Client: The target is a DUF4440 domain-containing protein from a Verrucomicrobiota bacterium.

Target sequence: MNKTKILAVYLLLMGGNAIALTEEEAKARVIAQEKAWSDAVIHHDIAKVASLLADDFIGTDGRGFVTDKAAELKEAEPPAPDSTAPRLVREDLSDFTARIYADTAILNLANTAHFSSKGKETTIKYRRTTVWVHDSSGWRCVSFHASRVVEPPTD

Starting minibinder: DEERPRPRSRALSEYIYGIAEELLARLARSGSPGSPELSSRVLSILESANSEDSMEEAAAELEDLRD

Predicted complex (target, then binder):
């Protein structure tokens, strides 16, 4: 049974580009893309953020404000040298659930965001749902939604 | 008037929401005589923070109230 499914996957990989990855490989890849997006923003890698977001990306932040690809690229710019505004300095992404529906992936994850402001660090916890679509260029995020964790986990 | 409005930072927007929610939770548990007034002030700060500049001001005000 498992050997027959493995053989069918190999045959599909040889015959088609849209099904080149196993479901588990696709889940791992899209989780890696989510982590790469977080890392690119923190390190101000604007080109990487642009490569990870669909041109028609639309997101909703934890306050219900809508964002788009242009705003996300602006977000990735380094702060002004003398800025005293809070800065996101790290995100810990965990507790991933990934579900694959043909060329679409839906992720849910926990996000512990670490901010630095005036020499003090603060952690804020969110849950995130992101939607990714696979095409010939790879997986790109088409949608993002975050909600504040009102009662943080006991741990 | 040639200065363009600064785009809103998602990270800043989520930051002020997060610390405001923690403050409100702390005030609800406290029961101190001033807690209703401080809770109203926290909510007012949050509701008025709709631009990048006002969000930066809100962050500073909320940080002062937390401390």

Consultant: All structures and outcomes here are computed predictions, not measurements.

Client: Are binder mutations R10E, E14K, E22Q and A60R neutral for binding?

Consultant: No, they are predicted to be very detrimental, leaving no reliable pose. Originally, R10 in the first helix forms a salt bridge with the target's E72 and lies against its D61. Glutamate there would plausibly repel both, though the other mutations may contribute.

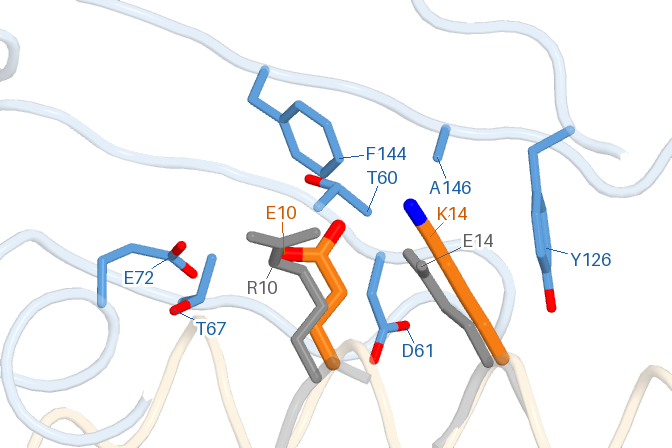
R10E and E14K laid onto the earlier pose near the target's D61, E72 and Y126, with old side chains gray, new ones orange and target residues blue. Here and below, any dashes link polar atoms that lie close in one sampled model; some don't hold up in repeat predictions, and the text doesn't count them.

Client: Does the binder bind better with R10K, A11Q, L12F and L46G?

Consultant: No, far worse in the prediction, with no dependable placement. Lysine keeps R10's charge but lacks its broad hydrogen-bonding head, and phenylalanine may crowd the target's P86, where L12 rests.

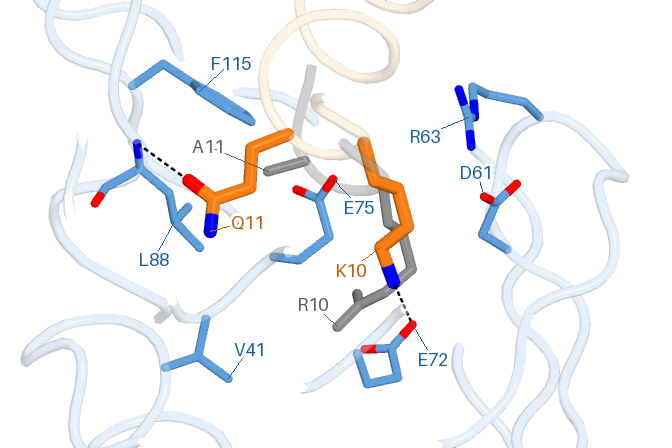
R10K and A11Q near the target's E72, E75 and L88.

Client: My colleague thinks A11V, E22H, E56R and R66N weaken binding. Is that true?

Consultant: Yes, predicted binding is weaker. V11 adds packing against the target's E75, L88 and F115, and H22 hydrogen-bonds to its E151. However, N66 loses the hydrogen bond to the target's T122, and R56 reverses a charge beside its A85. Those changes may outweigh the gains.

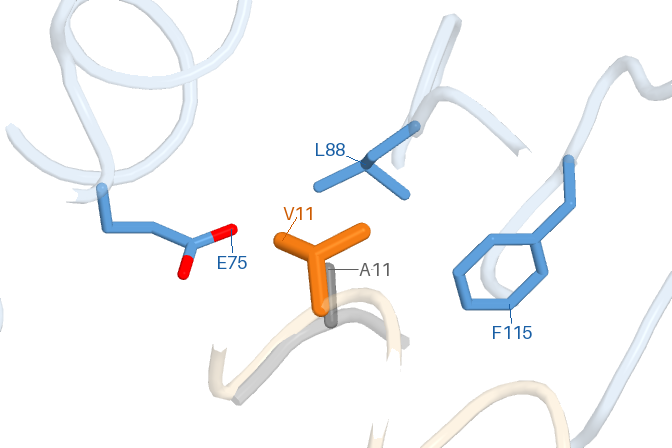
A11V beside the target's E75, L88 and F115.

Client: Is combining Y15F, L46I, A60T and E63D neutral?

Consultant: No, the predicted loss is large and the pose uncertain. Y15 normally nestles against the target's P86, F115 and T122, while E63 in the third helix reaches its S117 and K118. Losing the hydroxyl or shortening the acid could disturb either patch.

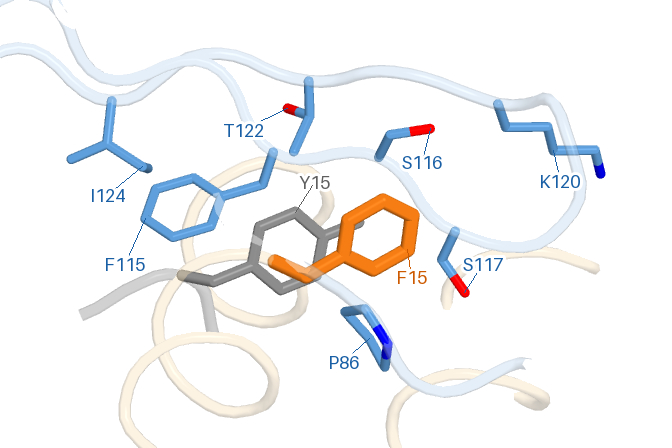
Y15F near the target's P86, F115 and T122.

Client: Do P7L, A11G, I16Q and L46A improve binding?

Consultant: No, modelled binding is much worse, without a trustworthy pose. P7 ordinarily touches the target's K74, and I16 and L46 meet its R63. Glycine may also loosen the first helix.

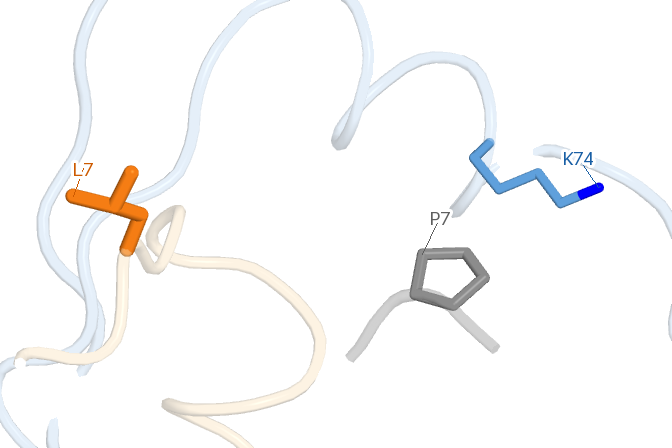
P7L laid onto the earlier pose beside the target's K74.

Client: Is my colleague right that S9N with Y15F binds more poorly?

Consultant: Yes, much more poorly by prediction, and no clear pose emerges. Serine's hydrogen bond to the target's E75 may be disrupted. Both designs with Y15F fare badly, hinting that the hydroxyl matters, but neither isolates it.

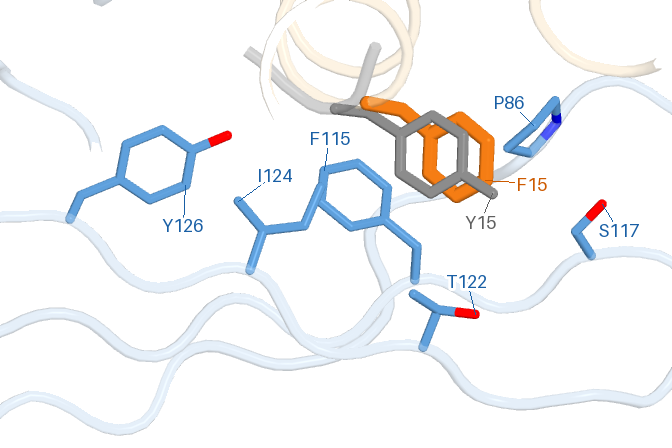
Y15F near the target's P86, F115, S117 and T122.

Client: Do S13D, E14S, I16Y and N50D leave binding unchanged?

Consultant: No, predicted binding falls sharply and the placement is unreliable. S13 hydrogen-bonds to the target's D61, so aspartate would put like charges together. Serine at 14 probably also gives up packing against the target's Y126.

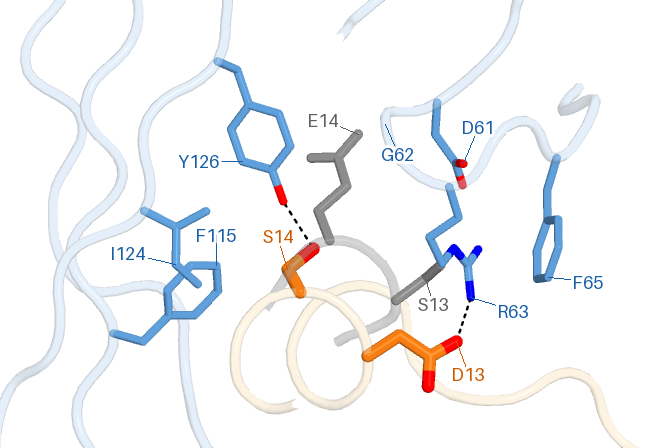
E14S and S13D near the target's D61, R63 and Y126.

Client: Is binding better with P7Q, L12V, E14D and L46V?

Consultant: No, it is predicted to be far worse, with the pose in doubt. The shorter V12 might not reach the target's P86, and D14 might miss the hydrogen bond E14 makes to the target's G62 backbone.

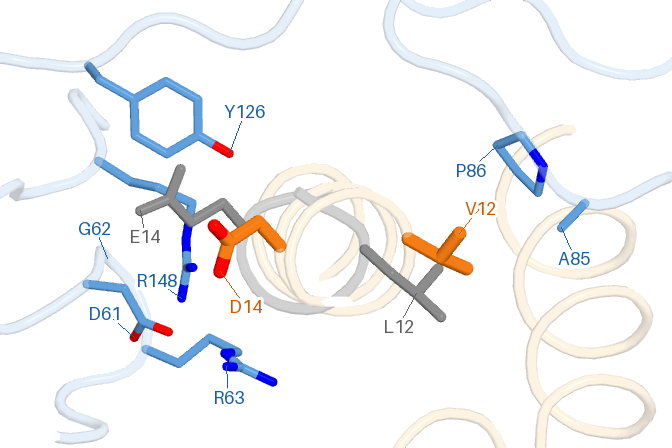
E14D and L12V near the target's G62, P86 and Y126.

Client: My colleague expects weaker binding from R10A, L46E, A59Y and R66Q. Do you agree?

Consultant: Yes, the model suggests much weaker binding and offers no convincing pose. Alanine cannot make R10's salt bridge to the target's E72, and tyrosine may be too bulky where A59 meets its P86.

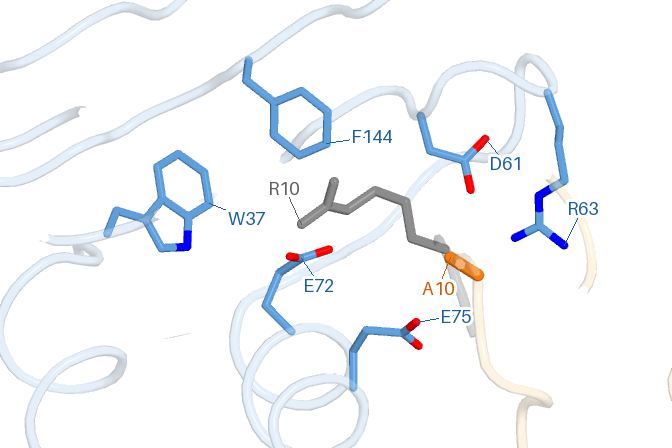
R10A near the target's D61, E72 and F144.

Client: Is S13N with E14M a neutral change?

Consultant: No, it is predicted to be beneficial, and this design becomes the running best. N13 keeps the hydrogen bond to the target's D61, adds one to its R63, and packs against its R63 and F65. M14 gives up contacts with the target's D61 and G62 but lies against its F115 and Y126, keeping the backbone hydrogen bond to Y126. A flexible nonpolar chain plausibly suits those rings, though the two mutations cannot be credited separately.

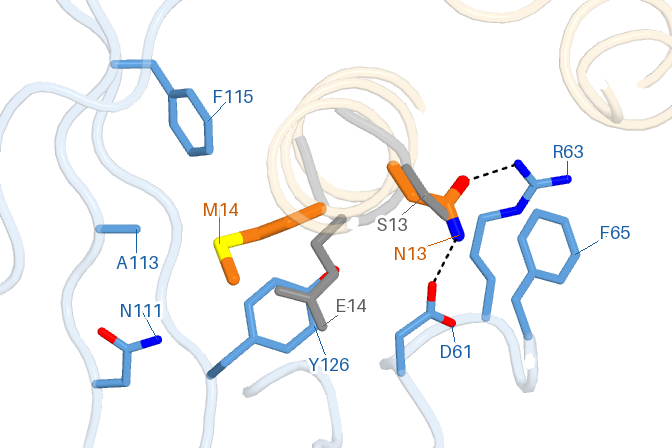
E14M and S13N among the target's D61, R63, F65, F115 and Y126.

Client: Does adding R8M, G18L, I19M and A60S strengthen binding?

Consultant: No, computed binding drops steeply, with no settled pose. R8 normally rests on the target's F65. G18 sits near the target's I124 and R148, where leucine may not fit.

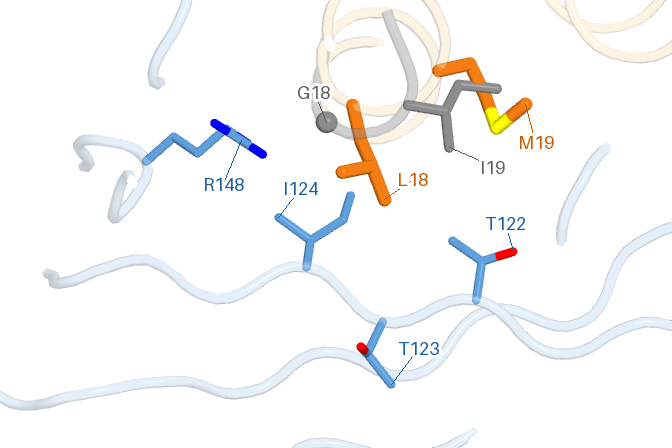
G18L and I19M near the target's T122, I124 and R148.

Client: Do A11I, I19V, E21Q and A25Q bind more poorly than the running best, as my colleague thinks?

Consultant: No, predicted binding is stronger, so they are carried forward. I11 extends alanine's contact with the target's L88 to its E75 and F115. Q25 gains a hydrogen bond to the target's E151 backbone. Q21 loses a salt bridge to the target's R148 but still packs there, and V19 remains peripheral. Filling space at 11 may help, although valine made similar contacts in a poorer design.

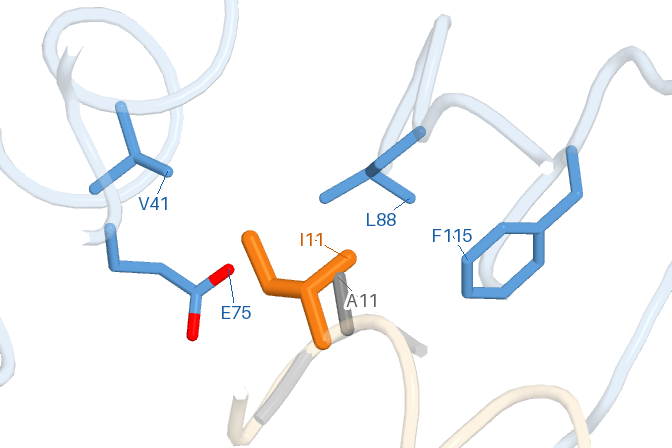
A11I beside the target's V41, E75, L88 and F115.

Client: Are I11T, M14E, E22Q and A59Y neutral together?

Consultant: No, the prediction is strongly unfavorable and the pose unresolved. Polar side chains replace two nonpolar ones against the target's F115, and Q22 cannot keep the salt bridge E22 now makes with the target's R148.

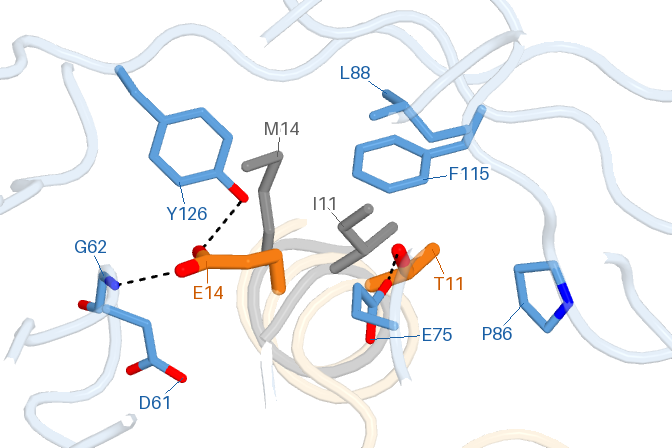
M14E and I11T near the target's L88, F115 and Y126.

Client: Does the binder do better with M14Y and A60E?

Consultant: No, its predicted binding is far worse. Y14 still meets the target's F115 and Y126 but loses the backbone hydrogen bond to Y126. The binder's Y17, Q21 and E56 also lose packing contacts. E60 only grazes the target's K118, so I suspect the bulky ring shifts the first helix.

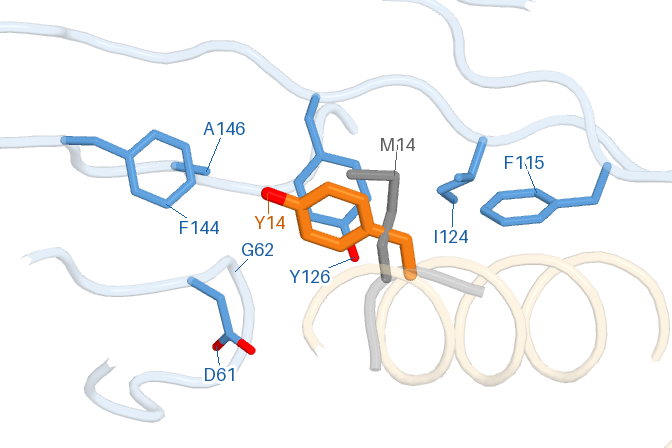
M14Y near the target's F115, I124 and Y126.

Client: My colleague suspects R29N, N50Y, E63R and R66E reduce binding. What is your opinion?

Consultant: The prediction agrees, by a wide margin. R63 of the binder trades a salt bridge with the target's K118 for a like-charge encounter, and N29 loses contact with its P153. E66 gains a salt bridge to the target's K120 and Y50 packs against its F65, apparently without compensating.

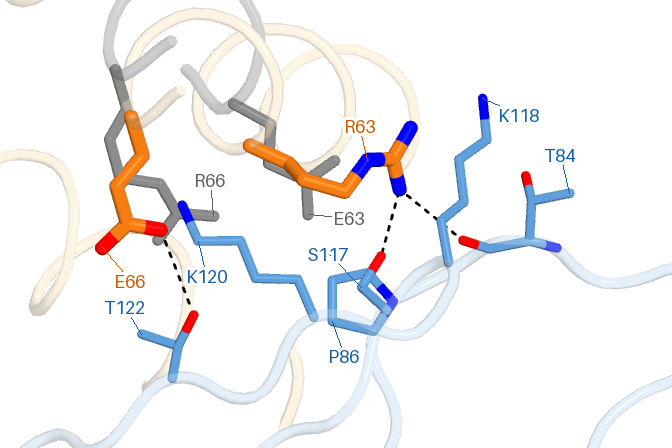
E63R and R66E near the target's S117, K118, K120 and T122.

Client: Is the combination R10V, L12I, Q21N and E22H neutral?

Consultant: No, it is predicted to be highly damaging, with no credible pose. It removes the side chains that form salt bridges with the target's E72 and R148, and the extra beta-branched residues may weaken the helix.

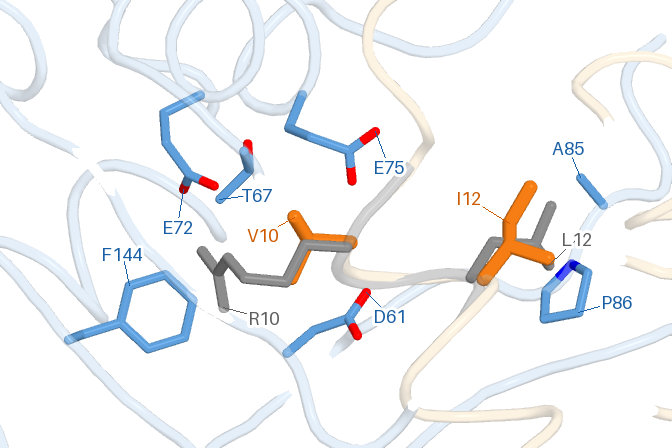
R10V and L12I near the target's D61, E72 and P86.

Client: Does binding improve with R6Q, E22D, E52V and L65I?

Consultant: Yes, in the prediction, making this the running best. D22 keeps the salt bridge to the target's R148, and the other positions make no lasting target contact before or after. The contacts do not explain the gain.

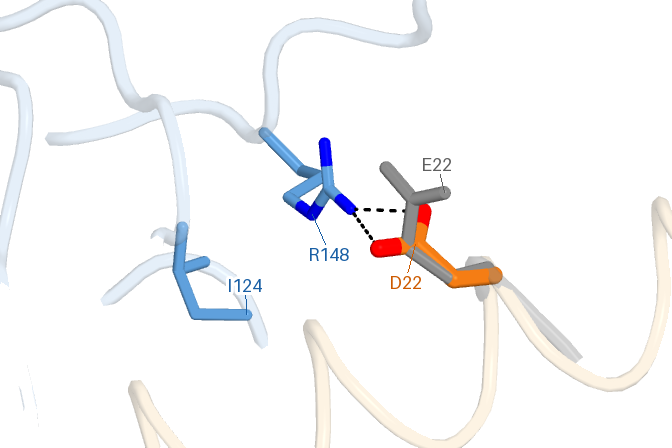
E22D beside the target's I124 and R148.

Client: Is my colleague right that R4Q, I11L, M14L and L46H bind more poorly?

Consultant: Yes, predicted binding is much weaker. L11 keeps isoleucine's partners, H46 adds a hydrogen bond to the target's R63, and Q4 stays clear. L14 gains the target's I124 but loses the backbone hydrogen bond to its Y126, while Q21 loses packing against its R148. Tyrosine at 14 came with both losses too, suggesting that shape matters here.

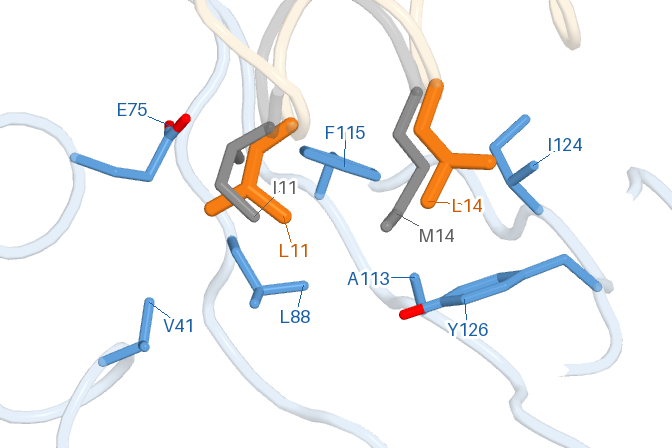
M14L and I11L near the target's L88, F115, I124 and Y126.

Client: Which design is best overall?

Consultant: The one carrying R6Q, A11I, S13N, E14M, I19V, E21Q, E22D, A25Q, E52V and L65I. It is predicted to bind far better than the start, with a confidently modelled interface.

Final sequence: DEERPQPRSRILNMYIYGVAQDLLQRLARSGSPGSPELSSRVLSILESANSVDSMEEAAAELEDIRD

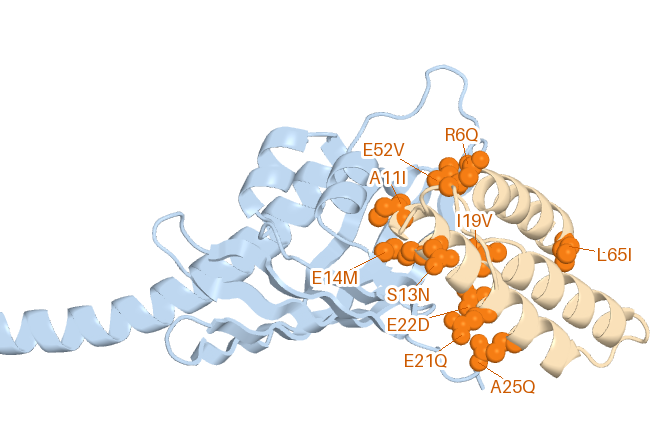
The final complex, with the target pale blue, the binder pale orange and side chains that differ from the start as orange spheres.

Client: What does this target want from a binder?

Consultant: The predictions favor an interface led by the first helix: arginine at 10 for the target's E72, a neutral hydrogen-bonding residue at 13 for its D61 and R63, and isoleucine at 11 and methionine at 14 for its L88, F115 and Y126 patch. They also favor keeping L12 and Y15 against the target's P86, an acid at 22 for its R148, and glutamine at 25 for its E151 backbone. Further along, the binder's L46 meets the target's R63, and E63 pairs with the target's K118.

They disfavor designs that replace R10, put an acid at 13, place a ring or branched chain at 14, enlarge G18 or A59, or make 63 positive. Since mutations always come in groups, each preference remains an inference.